Fitting a two-helix minibinder to copper resistance protein C

A phenylalanine sits in a loop of copper resistance protein C, from Enterobacterales, beside strands that carry two lysines. This patch is the target of a 63-residue minibinder. The structures here are computed, and so is every change in binding, with nothing measured at the bench.

Target sequence: MKNNRLLTLTGTLALLLSSFFTTQAQAHAHLKSAEPAAGSTVESAPGHLMLHFTEALEPTFSAADVTDSQGKTVKTAQAVVDDADKSALIVPLEDVLPSGKYTVNWHVVAVDGHKTKGDYTFTVK

Starting binder: QDVAEELDRMFRAMLENYLRRRRRNGPSPSSGEERAEEEEIERFMQLAWDADDAAERRRAAAQ

Backbone model:
């Protein structure tokens, strides 16, 4: 019982903290997952990135760029919102990525007009 | 920060007018006027983020 109550309190606190981070009481798109996953190492260079968000996106003002470990911009095609999943941003890569660490800088606008930005990394073996 | 909030409000108002017009009139071919409007909305988006980042740096420095 005591261990279960501690886990319950921890879960409740996490929910409350999440509510505090959304103090505007508005639907902001947050990065939920990515492919390649944030912080991951992949064995082969991806042909595109897929970024999954918590809200549906406005495609006209949502985008991402990619830089290599030296800060050089990687060539990408214009990001698009997935027709099958309006919360997913697809970033086509125009070149095969050599081995190295990459930073993805993204910004998105949710369909209700709220803007969010962030970044993450991944590595190509 | 009042400046960051004002810029965010301007951005959202411009965006709402743009999207409402496109919904009402339907998609049109890319025109110089529409592209210029999209670029101005993107500029205000960036200005609002720059103001947010400046406010964050001031809060961090004050701690």
């Amino acid at each position: 019982m005591k261990n279960n109550r501690l886990l319950t309190l921890t879960g409740t606190l996490a929910l409350l903290l999440s509510s505090f981070f959304t103090t505007q009481a508005q639907a902001h798109a947050h990065l939920k997952s990515a492919e390649p996953a944030a912080g991951s190492t992949v064995e082969s260079a991806p042909g595109h990135l897929m970024l999954h968000f918590t809200e549906a996106l406005e495609p006209t003002f949502s985008a991402a760029d990619v830089t290599d470990s030296q800060g050089k911009t990687v060539k990408t095609a214009q990001a698009v919102v997935d027709d099958a999943d309006k919360s997913a941003l697809i970033v086509p890569l125009e070149d095969v990525l050599p081995s190295g660490k990459y930073t993805v800088n993204w910004h998105v606008v949710a369909v209700d007009g709220h803007k969010t930005k962030g970044d993450y990394t991944f590595t190509v073996k | 920060q009042d400046v960051a909030e004002e810029l965010d409000r301007m951005f959202r108002a411009m965006l709402e007018n743009y999207l409402r017009r496109r919904r009402r009139n339907g998609p049109s071919p890319s025109s110089g006027e529409e592209r210029a409007e999209e670029e101005e909305i993107e500029r205000f988006m960036q200005l609002a983020w720059d103001a947010d980042d400046a406010a964050e740096r001031r809060r961090a420095a004050a701690q």

Both binder helices touch that phenylalanine, the target's Phe61, and both reach its Lys115. Each mutant is made from the best design so far, called the baseline, and compared with it.

Problem: The binder's Arg12 touches target Gly113 and His114, its Glu38 rests on target Thr60 and Phe61, and its Met45 meets target Lys115. What do R12Q, E38S and M45V do together?

Solution: Predicted affinity is far lower, and no reliable complex emerges. Three contacting side chains shrink at once, so none can be blamed individually.

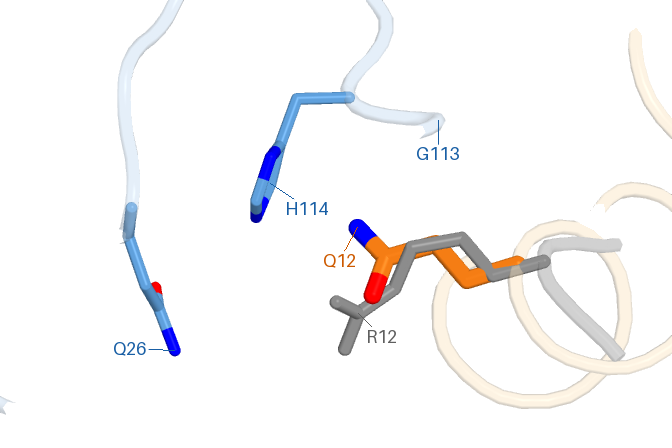
R12Q is shown with the old side chain in gray, the new one in orange, and target Gln26, Gly113 and His114 in blue. Here and below, any dashes link polar atoms that lie close in one sampled model; the text counts only contacts that most of the models share.

Problem: Binder Asp8 forms a salt bridge with target Lys115, binder Leu19 touches target Glu58, and binder Trp49 lies across the target's His107, Lys115, Thr116 and Lys117. How do D8K, L19N and W49S fare?

Solution: The mutant comes out far behind in the prediction, with its placement uncertain. Charge repulsion and the loss of a broad ring are both plausible causes.

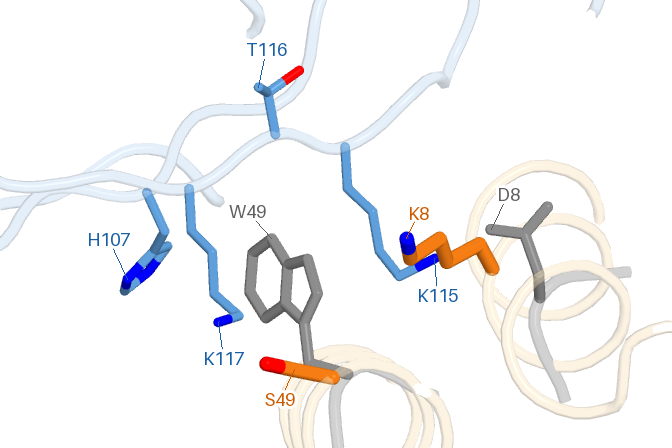
W49S and D8K are laid onto the earlier pose, beside target His107, Lys115, Thr116 and Lys117.

Problem: What happens when M45Y alone replaces the binder methionine that leans on target Lys115?

Solution: The mutation is predicted to be very damaging, and no dependable pose results. A rigid tyrosine may be too bulky for the space a flexible methionine occupies.

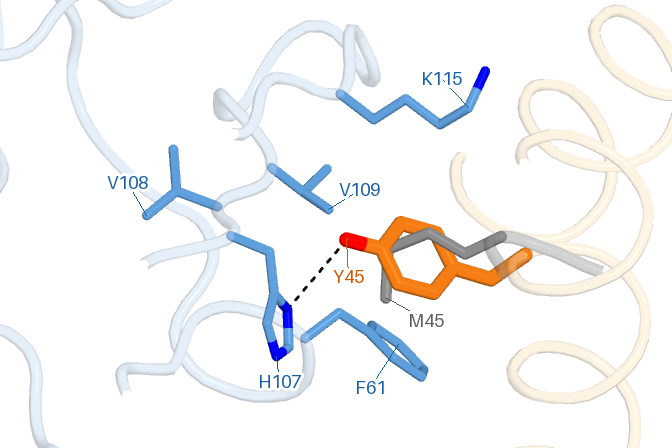
M45Y appears with target Phe61, His107, Val109 and Lys115.

Problem: Binder Glu38, on the second helix, lies against the target's Thr60 and Phe61. What does E38I do?

Solution: It outperforms the baseline in silico and is carried forward. Ile38 touches the same two residues, while binder Arg12 loses its packing against target Gly113. A hydrocarbon side chain probably suits the phenyl ring and the threonine methyl better than a carboxylate, which prefers water.

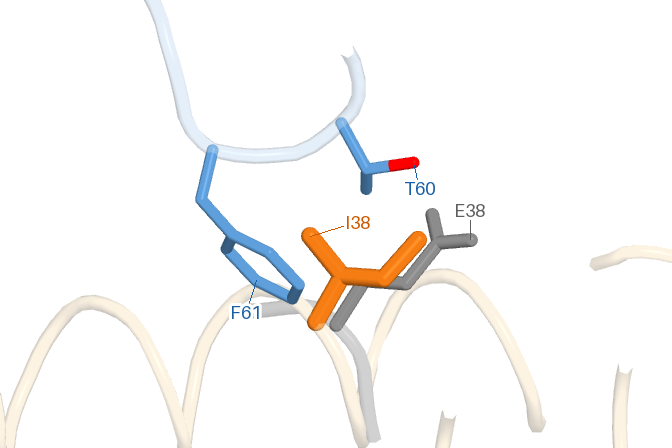
E38I is drawn next to target Thr60 and Phe61.

Problem: Binder Met45 still contacts target Lys115. How does M45L compare?

Solution: Predicted affinity is lower. Leu45 reaches the target's Phe61, Val109 and Lys115, and binder Asp52 gains a salt bridge to that lysine. However, binder Ile38 leaves target Thr60, and binder Trp49 leaves target Thr116. In these surroundings, leucine may shift the helix at its neighbors' expense.

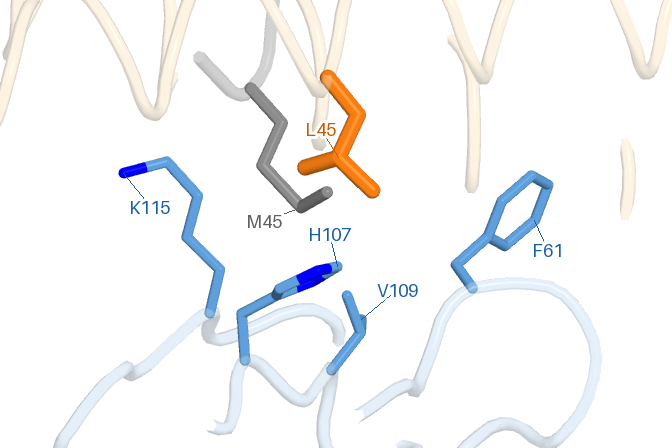
M45L sits among target Phe61, His107, Val109 and Lys115.

Problem: Binder Leu15 touches target Phe61 and Gly113, binder Leu19 grazes target Glu58, and binder Ile38 covers target Thr60 and Phe61. What follows from L15S, L19R and I38Y?

Solution: The trio underperforms badly in silico and has no convincing docked position. Disturbed packing around Phe61 could contribute, though the three effects are not separated here.

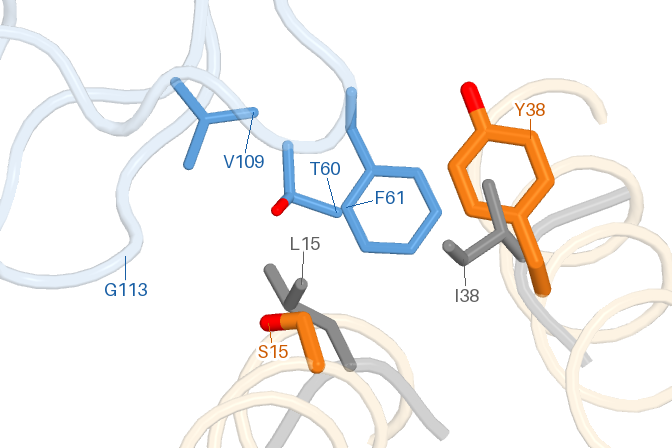
I38Y and L15S are shown with target Thr60, Phe61, Val109 and Gly113.

Problem: Binder Phe11 presses on target Lys115, while the binder's Arg12 brushes target Gly113 and His114 and its Leu19 brushes target Glu58. What about F11N, R12T and L19N, all on the first helix?

Solution: They are predicted to impair binding severely. Asn11 hydrogen bonds to target Lys115, Thr12 touches target His114, and Asn19 hydrogen bonds to the backbone of target Val111. Polar groups must give up water to make such bonds, so these may not repay the lost hydrophobic surface.

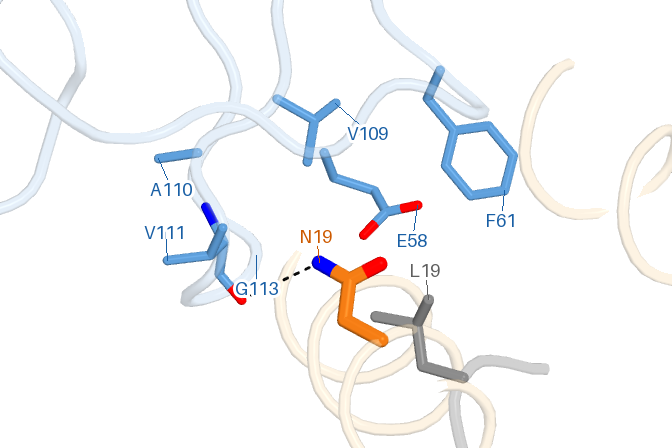
L19N is pictured near target Glu58, Phe61, Val109 and Val111.

Problem: Binder Arg22 makes a salt bridge with target Glu58 and a hydrogen bond to target Thr60. What is the effect of R22N?

Solution: This mutant comes out behind in the prediction. Asn22 holds no lasting contact with the target, presumably because it lacks arginine's reach and charge.

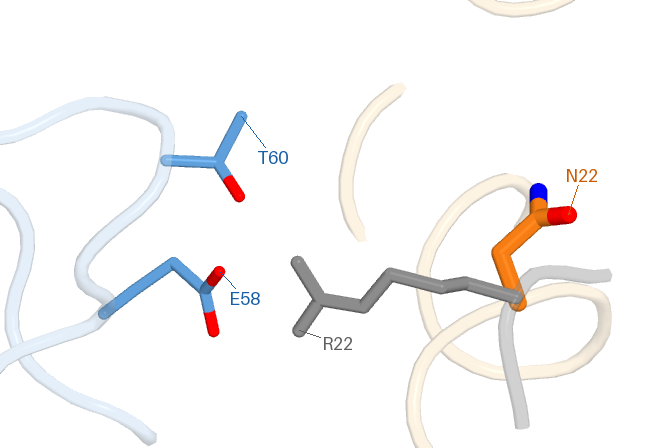
R22N appears beside target Glu58 and Thr60.

Problem: Binder Trp49 spans the target's His107, Lys115, Thr116 and Lys117. What happens when W49D puts a negative charge near those lysines?

Solution: Predicted affinity is much lower. Asp49 pairs with Lys115 and touches Lys117, but no longer meets the other two. A salt bridge seems a poor substitute for a ring covering the whole patch.

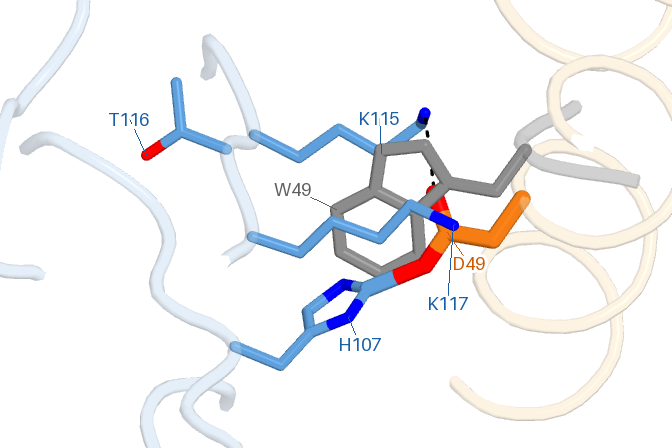
W49D faces target His107, Lys115, Thr116 and Lys117.

Problem: How does W49A, which leaves a methyl group facing the same strand residues, compare?

Solution: It underperforms by a wide margin in silico, without a trustworthy pose. Alanine adds no charge, which suggests that losing the ring is costly in itself.

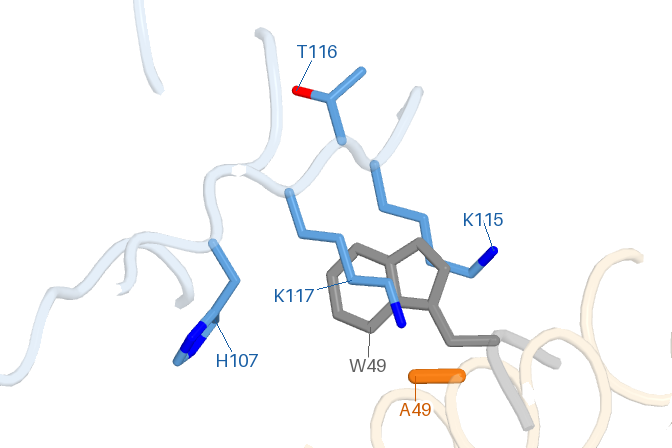
W49A is drawn with target His107, Lys115, Thr116 and Lys117.

Problem: Binder Leu19 makes glancing contact with target Glu58. What does L19R do on its own?

Solution: It comes out far behind in the prediction. Arg19 forms a salt bridge with Glu58 and hydrogen bonds to the backbone of target Val111, while binder Leu15 loses target Gly113. The new bonds may not cover the cost of stripping water from arginine.

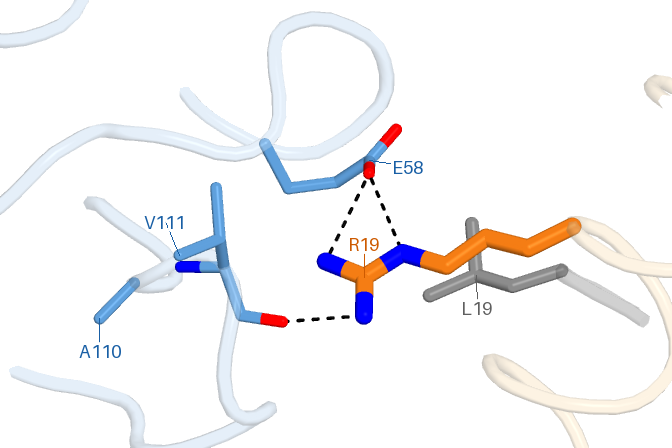
L19R is shown beside target Glu58, Ala110 and Val111.

Problem: Binder Trp49 still covers the target's His107, Lys115, Thr116 and Lys117. What happens when W49K trades it for a long, positively charged chain?

Solution: The mutation is predicted to be highly damaging, and the binder cannot be placed with confidence. Lysine has no flat face and may also repel the two target lysines.

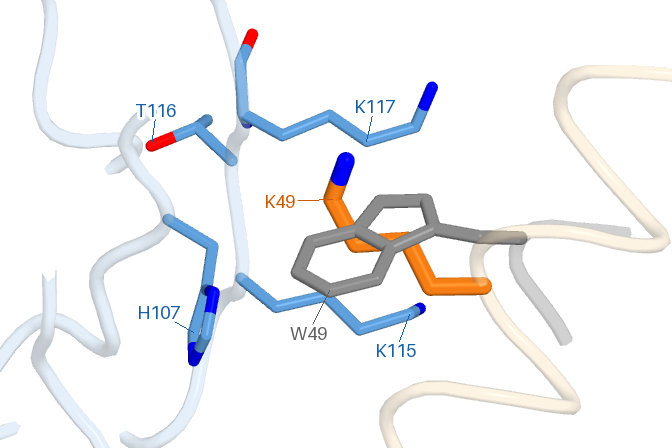
W49K is laid onto the earlier pose, near target His107, Lys115, Thr116 and Lys117.

Problem: What happens when W49F sets a single ring against those four strand residues?

Solution: Predicted affinity is higher, and this mutant becomes the baseline. Phe49 keeps all four contacts. Binder Ala48 now touches target Lys115, binder Asp52 forms a salt bridge with it, and binder Arg12 regains target Gly113. The smaller ring may preserve the flat surface while letting the helix settle closer.

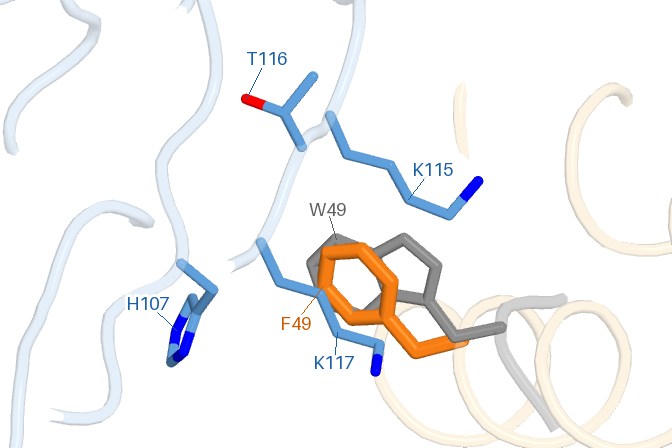
W49F appears with target His107, Lys115, Thr116 and Lys117.

Problem: The binder's Ile41 and Glu42 touch target Phe61, and its Met45 now rests on target Phe61 and His107. How do I41V, E42K and M45L fare?

Solution: Together they are predicted to improve binding, and all three are kept. Val41 and Lys42 stay on Phe61, while Leu45 meets target Val109 and Lys115. Binder Phe11 also gains Val109, and binder Arg22 loses its hydrogen bond to target Thr60. M45L alone underperformed earlier, so either its new neighbors accommodate it or the other two mutations outweigh its cost.

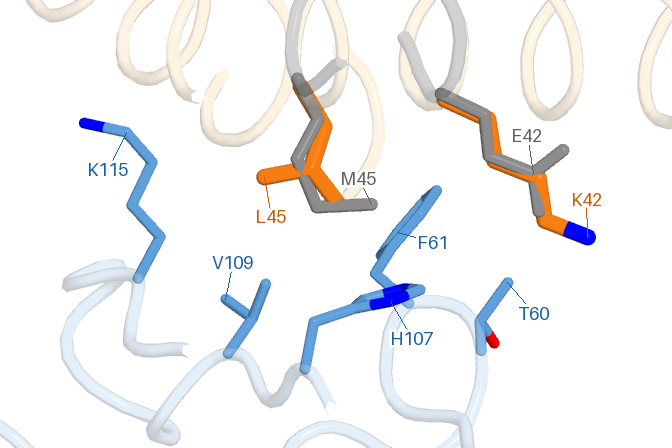
M45L and E42K are drawn with target Thr60, Phe61, His107, Val109 and Lys115.

Problem: Binder Glu56, on the second helix, has no persistent contact with the target. What does E56A do?

Solution: Predicted affinity is essentially unchanged, and the baseline stands. Ala56 does not engage the target either, which probably explains the tie.

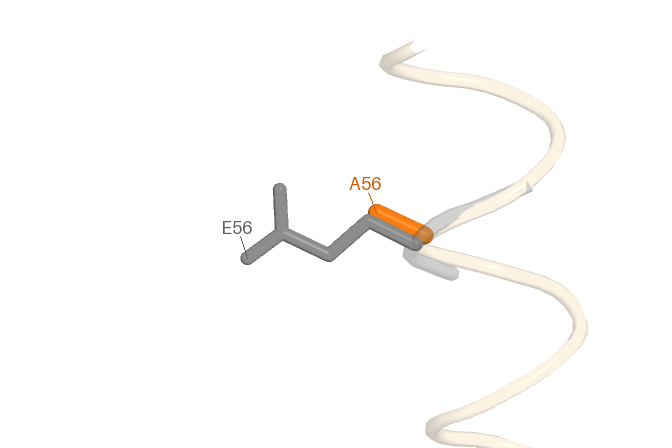
E56A is shown with no target residue near enough to draw.

Problem: Binder Phe11 touches target Val109 and Lys115, binder Phe49 covers its four strand residues, and binder Asp53 pairs with target Lys117. What follows from F11Q, F49K and D53E?

Solution: The mutant underperforms heavily in silico, leaving the pose unresolved. Losing two aromatic rings is a likely cause, in keeping with the W49K result, though each mutation's share is unknown.

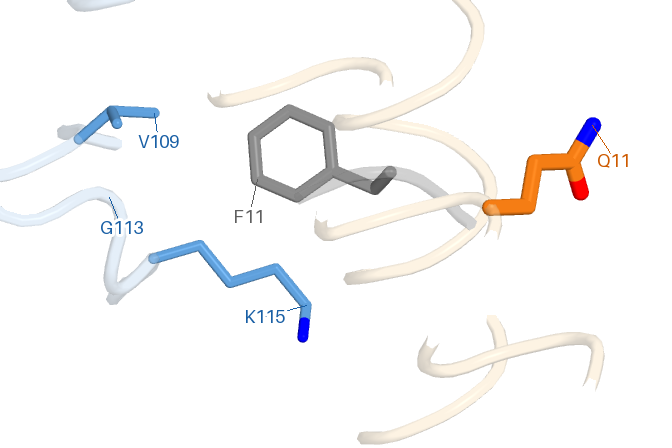
F11Q is laid onto the earlier pose, beside target Val109, Gly113 and Lys115.

Problem: Binder Asn25, on the first helix, makes no regular contact with the target. How does N25D compare?

Solution: It is predicted to be tolerated, with no clear gain, and is not kept. Asp25 also lacks a partner on the target, so its charge probably matters little.

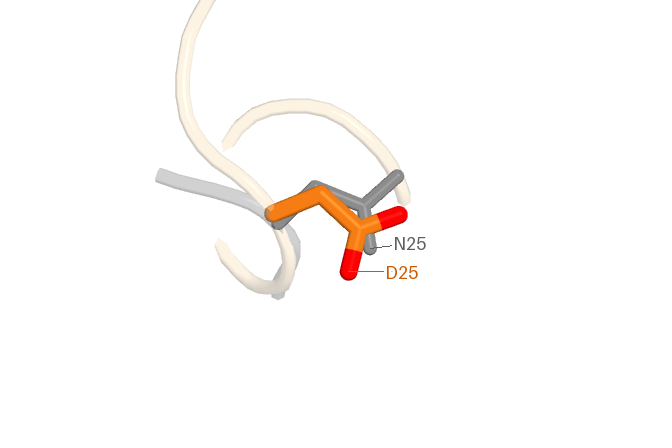
N25D is shown with the old binder laid onto the new pose and no target residue near enough to draw.

Problem: Binder Arg22 pairs with target Glu58, binder Leu45 touches target Val109 and Lys115, and binder Phe49 lies on the strands. What do R22H, L45I and F49W do?

Solution: Predicted affinity is far lower. His22 loses hold of the target, Ile45 touches only target Phe61, and Trp49 keeps the same four contacts. Earlier single mutants favored arginine at 22 and phenylalanine at 49, so several losses may add up.

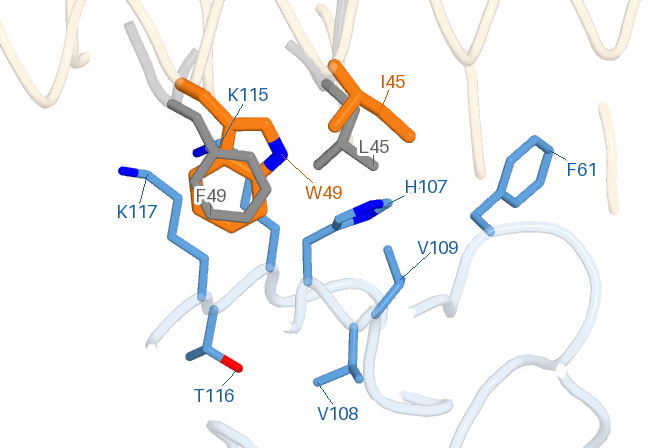
F49W and L45I appear among target Phe61, His107, Val109, Lys115, Thr116 and Lys117.

The best design carries E38I, I41V, E42K, M45L and W49F. It comes out far ahead of the start in the prediction, with a confidently modelled interface.

Final binder: QDVAEELDRMFRAMLENYLRRRRRNGPSPSSGEERAEIEEVKRFLQLAFDADDAAERRRAAAQ

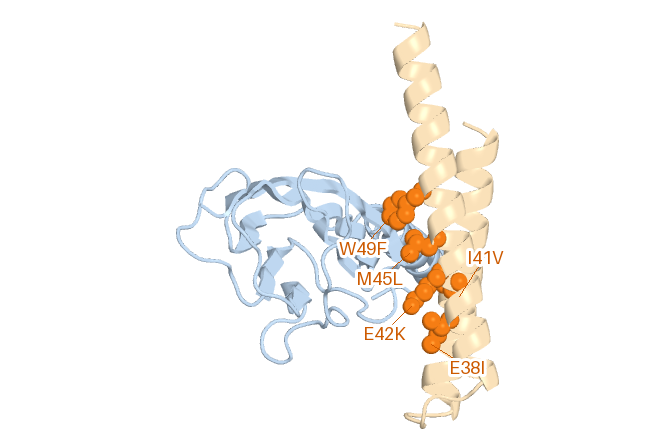
The final complex shows the target in pale blue, the binder in pale orange, and side chains changed from the start as orange spheres.

The predictions favor an aromatic ring at binder position 49, preferably phenylalanine, across the target's strands. Around target Phe61 they favor hydrocarbon packing, with isoleucine preferred to glutamate at binder position 38, alongside the binder's Leu15, Tyr18, Val41 and Lys42. Binder position 45 takes methionine or leucine, depending on its neighbors, and binder Phe11 shares target Val109 and Lys115 with that leucine.

Charges complete the modelled interface: binder Arg22 reaches target Glu58, and the binder's Asp8, Asp52 and Asp53 pair with the target's lysines, although no mutant tests those aspartates alone. The predictions argue against small or charged residues at 49, tyrosine at 45, shortening Arg22, and trading Leu19 for a polar side chain, even one that makes new bonds.